Biochemist: The target is a GrpB domain, a predicted nucleotidyltransferase of the UPF0157 family from Bacteroidota.

Target sequence: MLILPYSPEWPSQFLLIGELLTTALGPAHLRIEHIGSTAVPGLAAKPIIDIDIVYAQDASLQAIIEALNSLGYFHNGDQGIPGREVFKRRKPSAGHPVLDQIQHHLYACPEGNPELRRHLLFRDYLRTNEEAREEYAQLKSSIATAAAQDRKQYAKLKEEGAREFVERVLAVAE

Starting minibinder: MSKLIEALPLENLIEIVEILLPYLDDVEEAARKVFEEKGEYLRSRGFTIEDIEELVRRLVEFYRRQ

Co-folded model of the target and the binder:
């Protein structure tokens, strides 16, 4: 997945998804947070909208699971992070005009969850700290460059191996 | 749920939301700006300014609750 320059479409994409989630879940006892790098204006990022559904202690996780199932998600468990539930779009796609066309990660966390707190603190800090934002952007650019180099080198080594095999065959056939 | 969200291609929805984002503190002005930019298209799809105001109001309500 490529790192892209910040896109002004990312807030719009979040708002569209958030409205759909709020309609399905009801606004009571929960809120929907835009998190991750796409939630930080000016920050280059992979174009994936990261979303936390934050629910109050008296809200039902099972009710959230059922409402999200009706929108075409399935509950993929906490994936090793206690209290942070992961939801993914069901395959094959139902073709939802928004939810199946905007790439996004969806989580549900109870209020007070430590991982939720980390997500919000990270986002809020980068939104207001230009030096930290610039440092993080440089780190991500370096990682993306290294990943691109590894992918190209891998493809080249495979191609060279195929050539060596052909040459060995031809040498034997002589 | 807004009729516009269900009826329009994503590309058009994103454009509409981009237009209204600077005006989220004034629902009527946001709707006017959307109508100025996209009114011909929206009318051709059978939508009125009241439909636009409804969409804007719902998005503003969601936005303010974050």
């Amino acid at each position: 997945m490529l790192i892209l320059p910040y896109s002004p479409e990312w807030p719009s994409q979040f708002l569209l998804i958030g409205e759909l989630l709020t309609t399905a879940l009801g606004p009571a006892h929960l809120r929907i947070e835009h998190i991750g790098s796409t939630a930080v204006p000016g920050l280059a990022a992979k174009p994936i909208i990261d979303i936390d559904i934050v629910y109050a202690q008296d809200a039902s996780l099972q009710a959230i699971i059922e409402a999200l199932n009706s929108l075409g998600y399935f509950h993929n468990g906490d994936q090793g992070i206690p209290g942070r539930e992961v939801f993914k779009r069901r395959k094959p796609s139902a073709g939802h005009p928004v939810l199946d066309q905007i790439q996004h990660h969806l989580y549900a966390c109870p209020e007070g969850n430590p991982e939720l707190r980390r997500h919000l603190l990270f986002r809020d800090y980068l939104r207001t700290n230009e030096e930290a934002r610039e440092e993080y952007a440089q780190l991500k650019s370096s990682i993306a460059t290294a990943a691109a180099q590894d992918r190209k080198q891998y493809a080249k080594l495979k191609e060279e191996g195929a050539r060596e095999f052909v040459e060995r065959v031809l040498a034997v056939a002589e | 749920m807004s009729k516009l969200i269900e009826a329009l291609p994503l590309e058009n929805l994103i454009e509409i939301v981009e237009i209204l984002l600077p005006y989220l503190d004034d629902v009527e002005e946001a709707a006017r700006k959307v109508f100025e930019e996209k009114g011909e298209y929206l009318r051709s799809r059978g939508f009125t300014i009241e439909d636009i105001e409804e969409l804007v109001r719902r998005l503003v309500e969601f936005y303010r609750r974050q």

Structural biologist: Every structure and binding outcome here is a prediction from modeled complexes, not a measurement.

Biochemist: Round one is Q66L, at the binder's C-terminus. What happens?

Structural biologist: It is predicted to be tolerated, with no real gain. Glutamine and leucine both lie against target F14, so the extra hydrophobicity seems to add little. The starting design remains the incumbent.

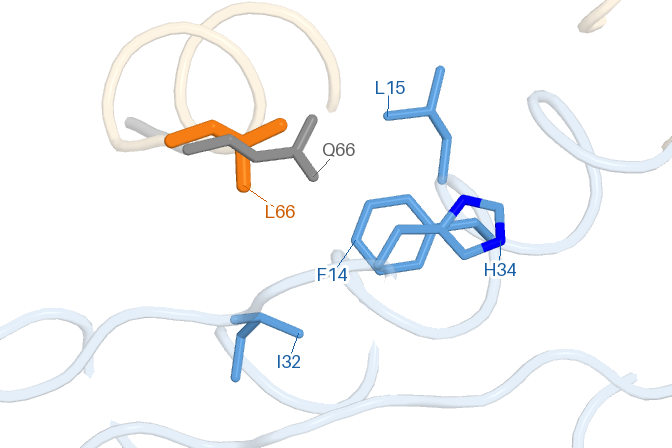
Q66L near target F14, L15, I32 and H34, with the old side chain gray, the new one orange and target residues blue. The close-ups each come from a single predicted structure, whose polar contacts are dashed; only those that persist from model to model count as bonds in the text.

Biochemist: And Y63L, in the binder's fourth helix?

Structural biologist: Computed binding holds steady. Leucine covers target L15 as tyrosine does, suggesting that the ring is dispensable. Added contacts elsewhere, including binder I5 with target P97 and V98, bring no clear benefit, and Y63 stays.

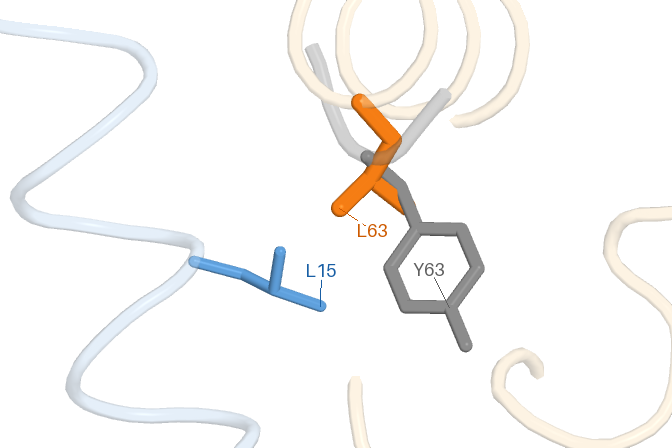
Y63L beside target L15.

Biochemist: What about I14Y+F62Y?

Structural biologist: The pair is predicted to be damaging. In the incumbent, binder I14 meets target E9 and Q13, while binder F62 nestles among target F14, L15, G18 and I32. The variant cannot be placed reliably, so crowding by the larger tyrosines is only a guess. Neither is kept.

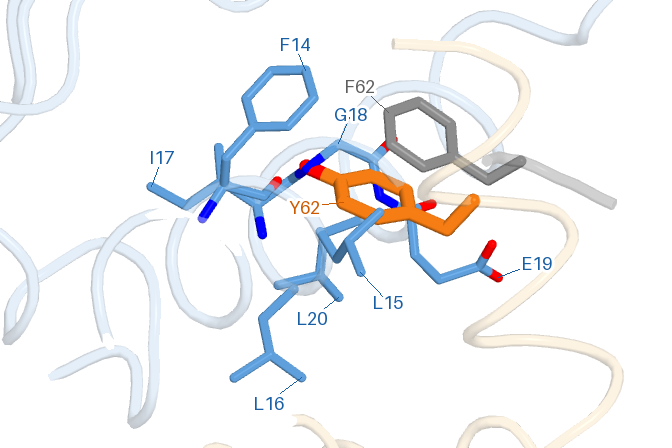
F62Y laid onto the earlier design's pose, with target residues F14 through L20.

Biochemist: How does E18T fare, in the second helix?

Structural biologist: Computed binding goes up sharply, making this the incumbent. The binder's glutamate sits against target E9, negative beside negative. Threonine removes that charge and hydrogen-bonds to target S12, with a backbone bond involved too. These changes apparently outweigh losing binder I5's contact with target L20 and binder R58's hydrogen bond to target T23.

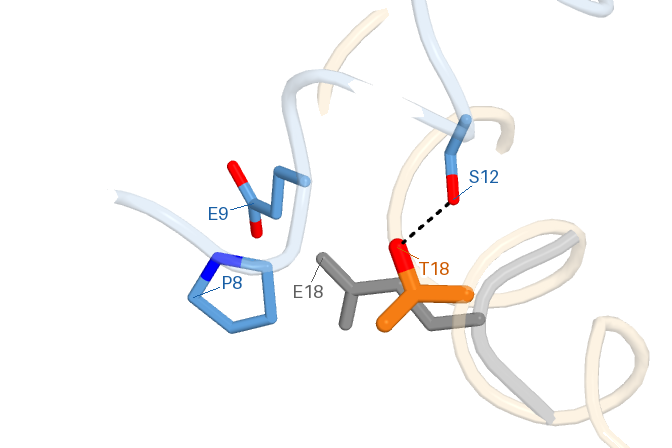
E18T with target P8, E9 and S12.

Biochemist: From there, what does T18Q+L21F do?

Structural biologist: It is predicted to be tolerated, leaving the incumbent in place. Glutamine gives up the bonds to target S12 and rests against E9, while phenylalanine keeps leucine's contacts with target P11 and L15. Shedding the charge at binder position 18 may therefore matter more than hydrogen bonding, though the second swap or the restored I5 and R58 contacts could be compensating.

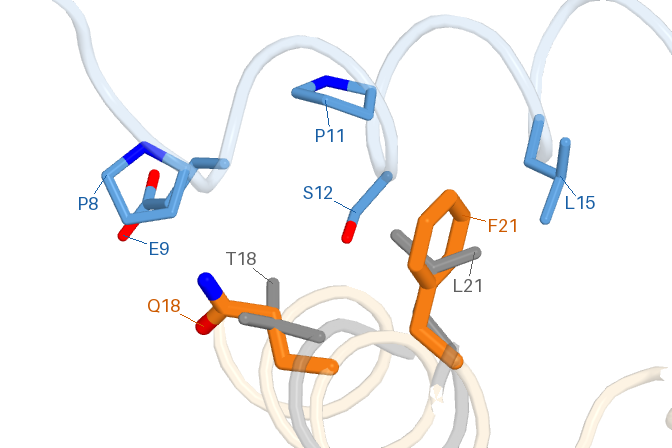
T18Q+L21F with target P8, E9, P11, S12 and L15.

Biochemist: And F62W+R65K, in the fourth helix?

Structural biologist: Computed binding goes down steeply, so both are dropped. Tryptophan retains phenylalanine's neighbors and adds hydrogen bonds to target T22 and the G18 backbone. However, lysine only grazes target P27, whose backbone the arginine bonds to, and binder R58 and L59 lose their packing against target E19. The bulky ring may displace its helix, but either swap could be responsible.

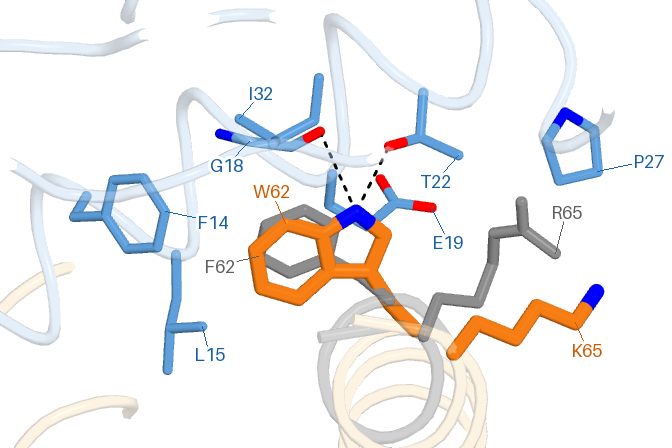
F62W+R65K with target F14, L15, G18, E19, T22, P27 and I32.

Biochemist: What comes of I14V?

Structural biologist: It is predicted to be advantageous and joins E18T in the incumbent. Valine touches target E9 and Q13 just as isoleucine does, so the contacts don't explain the gain. Perhaps a smaller side chain sits more comfortably against these polar residues.

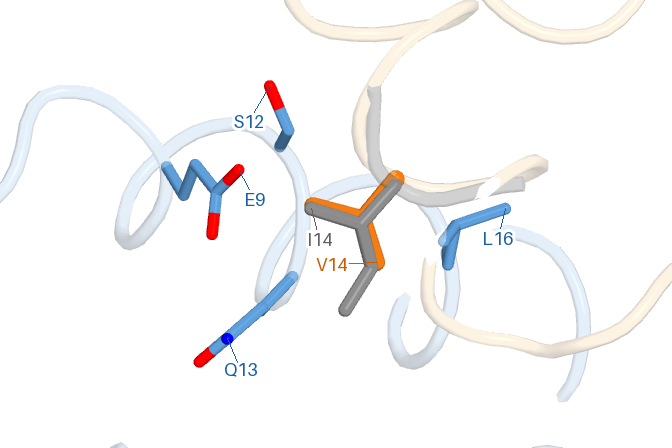
I14V with target E9, S12, Q13 and L16.

Biochemist: Next door on the binder, how about L13F?

Structural biologist: Computed binding goes down, and leucine stays. Both side chains lean on target L16, but in the variant, binder E15 comes close to target E9. The larger ring may nudge the helix into another unfavorable meeting of negative charges.

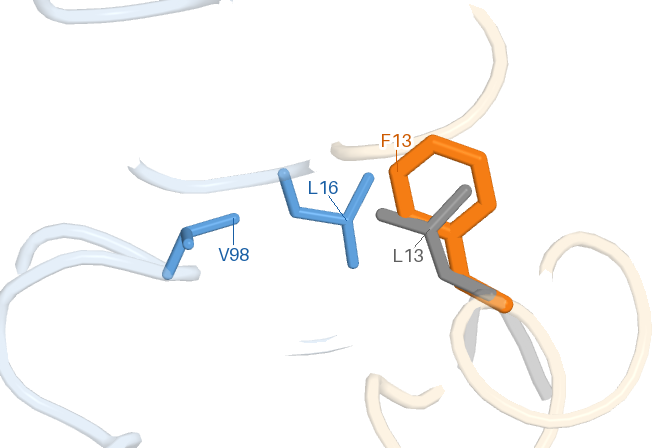
L13F with target L16 and V98.

Biochemist: What does L24E do, in the loop after the second helix?

Structural biologist: It is predicted to be severely damaging and is discarded. Leucine merely brushes target L15, and glutamate finds no lasting partner. Binder L13 also loses touch with target L16. So little direct contact hardly explains the drop; the leucine may support the binder's own hydrophobic packing.

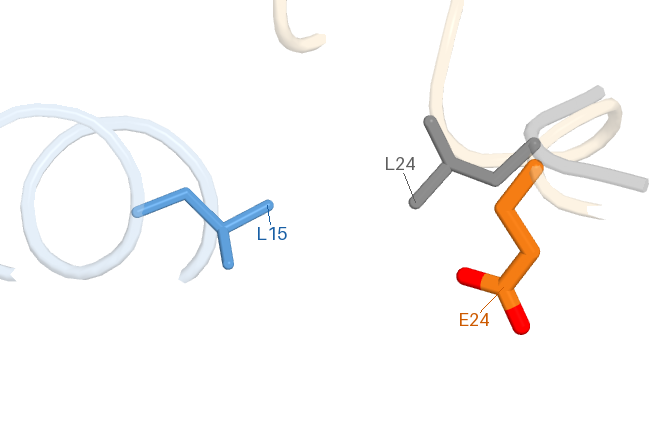
L24E near target L15.

Biochemist: And L59I+F62H?

Structural biologist: Computed binding goes down heavily, so the incumbent stands. Isoleucine keeps target L15 but loses E19. Histidine holds only target I32, giving up phenylalanine's contacts with F14, L15, G18 and E19. A polar ring probably suits this largely hydrophobic patch poorly, although the swaps aren't separated.

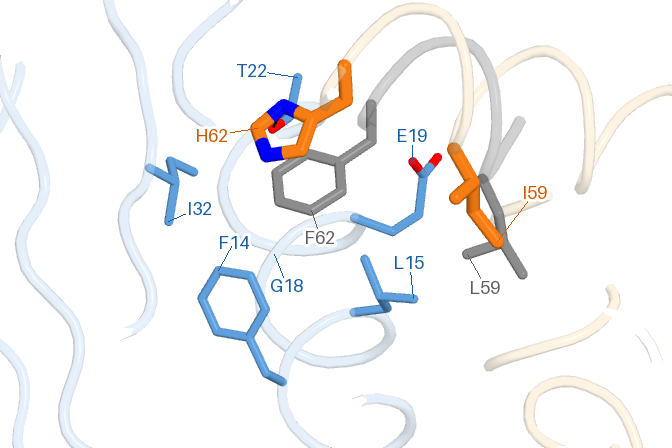
L59I+F62H with target F14, L15, G18, E19, T22 and I32.

Biochemist: How does I5T+F62Y turn out?

Structural biologist: It is predicted to be strongly damaging, and neither swap survives. In the first helix, isoleucine lies against target L20, whereas threonine meets P97 instead. Tyrosine loses target F14 and gains T22. Both swaps add a hydroxyl and give up a hydrophobic partner, so either could carry the cost.

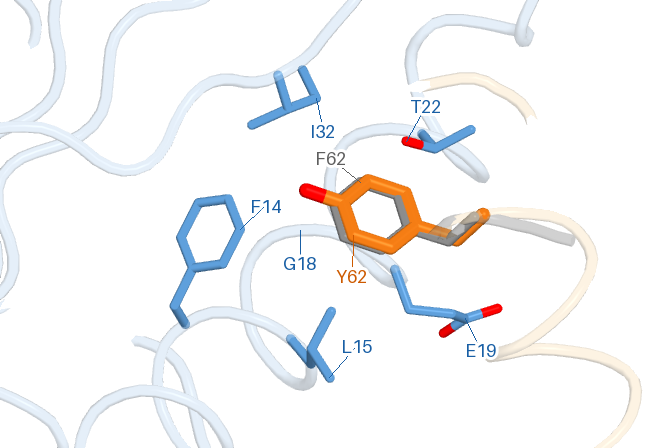
F62Y with target F14, L15, G18, E19, T22 and I32.

Biochemist: What about I5S+T18E?

Structural biologist: Computed binding goes down a long way, so I5 and T18 remain. Serine abandons target L20 and scarcely reaches P97. Glutamate touches target P8 and keeps the backbone bond to S12, but loses threonine's other hydrogen bond and brings negative charge back beside E9. That fits round four, though the serine may contribute too.

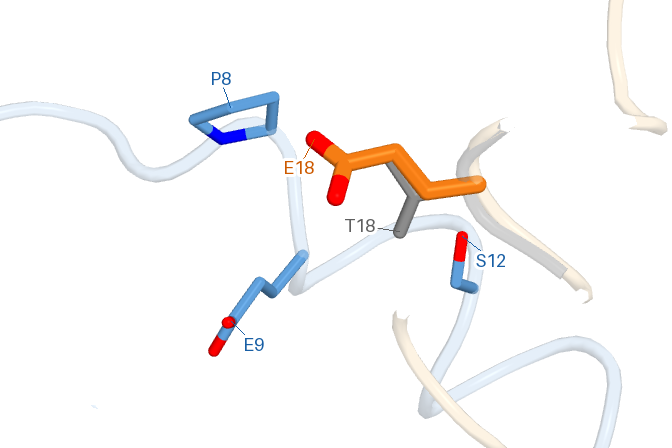
T18E with target P8, E9 and S12.

Biochemist: And L21I+F62I?

Structural biologist: The combination is predicted to be advantageous and becomes the incumbent. Binder I21 adds target S12 to leucine's contacts with P11 and L15. Binder I62 lets go of target I32 but keeps F14, L15, G18 and E19, and nearby, binder R65 gains hydrogen bonds to the backbone of target P27 and L30. Compact hydrophobic side chains may let the helices settle better, but neither swap can claim the credit alone.

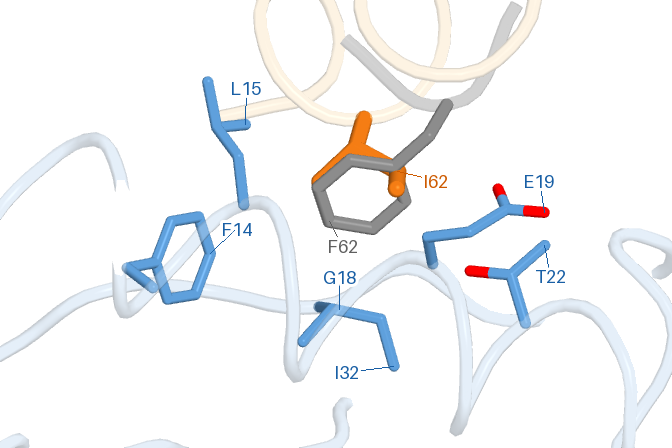
F62I with target F14, L15, G18, E19, T22 and I32.

Biochemist: What happens with R58K?

Structural biologist: Computed binding goes down, and arginine is retained. Lysine preserves the packing and salt bridge with target E19 but loses the hydrogen bond to T23. Arginine's broader guanidinium group can serve both partners, so positive charge alone appears insufficient.

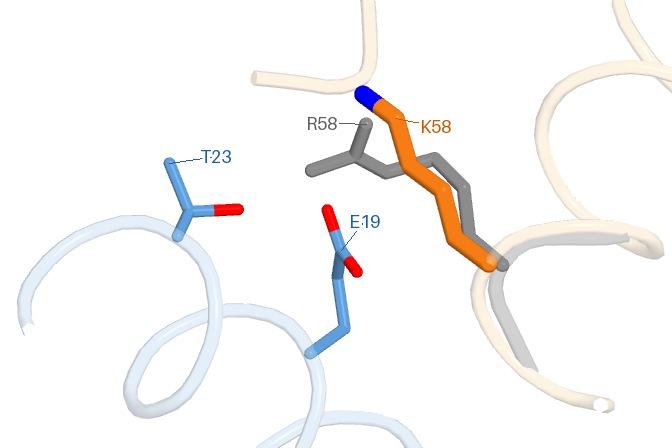
R58K with target E19 and T23.

Biochemist: How about E6A+R65S?

Structural biologist: It is predicted to be very damaging and is set aside. Binder position 6 has no persistent target partner as either glutamate or alanine. Serine loses arginine's bonds to the backbone of target P27 and L30, and the binder sits differently. Losing that long-reaching anchor is the likelier cause, though E6A could act indirectly.

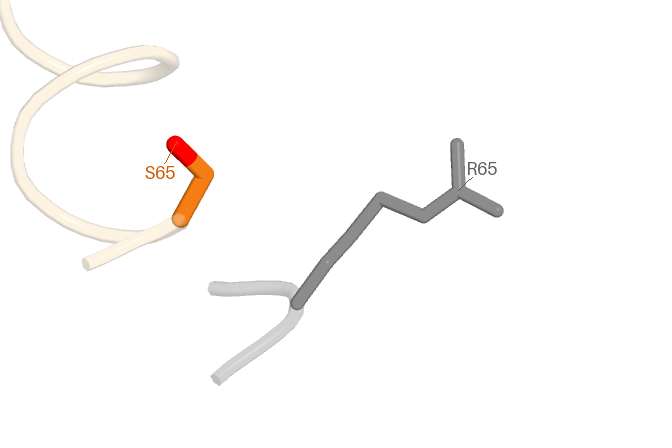
R65S with the old binder laid onto the new pose and no target residue close enough to draw.

Biochemist: And I52M, in the fourth helix?

Structural biologist: It is predicted to be tolerated, without improving on the incumbent. Neither side chain engages the target consistently, so exchanging one hydrophobic residue for another plausibly changes little. I52 stays.

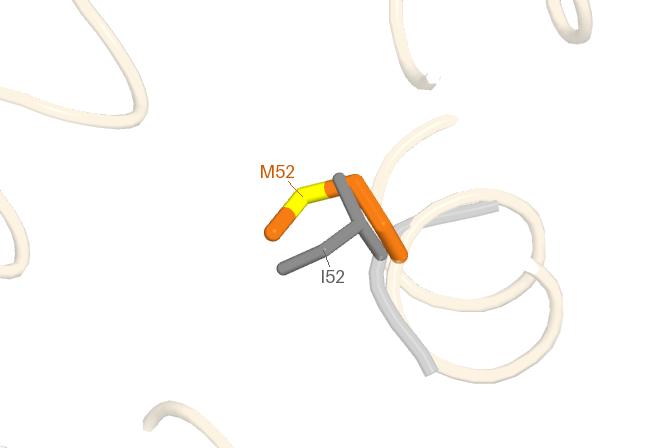
I52M, with no target residue close enough to draw.

Biochemist: Which design comes out best overall?

Structural biologist: The one carrying I14V+E18T+L21I+F62I. Its computed binding is far above the starting design's, and its interface is modeled with confidence.

Its sequence: MSKLIEALPLENLVEIVTILIPYLDDVEEAARKVFEEKGEYLRSRGFTIEDIEELVRRLVEIYRRQ

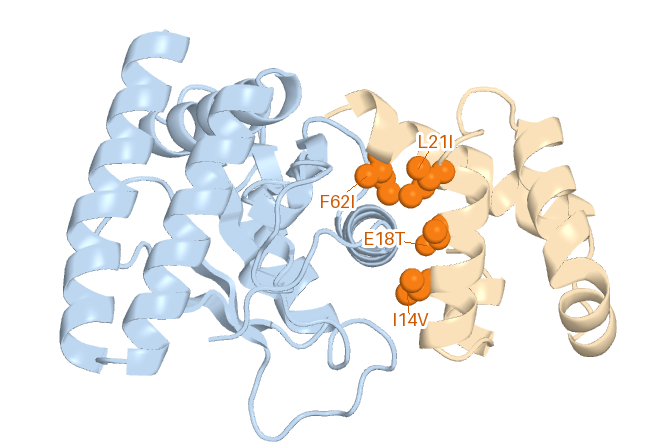
The whole final complex, with the target pale blue, the binder pale orange and side chains that differ from the start as orange spheres.

Biochemist: So what does this target want from a binder?

Structural biologist: The predictions favor hydrophobic coverage of the target helix bearing F14, L15, L16 and L20. Binder I5, L13, V17, I21, L59 and I62 supply much of it, though V17 is never varied. Near target E9, they favor a small valine at binder position 14 and an uncharged residue at 18, where threonine can bond to target S12. They also favor arginine at 58, for target E19 and T23, and probably at 65, for the backbone of target P27 and L30.

They argue against negative charge near target E9, phenylalanine at binder position 13 and glutamate at 24. Small polar residues at 5 and tyrosine, tryptophan or histidine at 62 also look unfavorable, although that evidence comes only from paired swaps.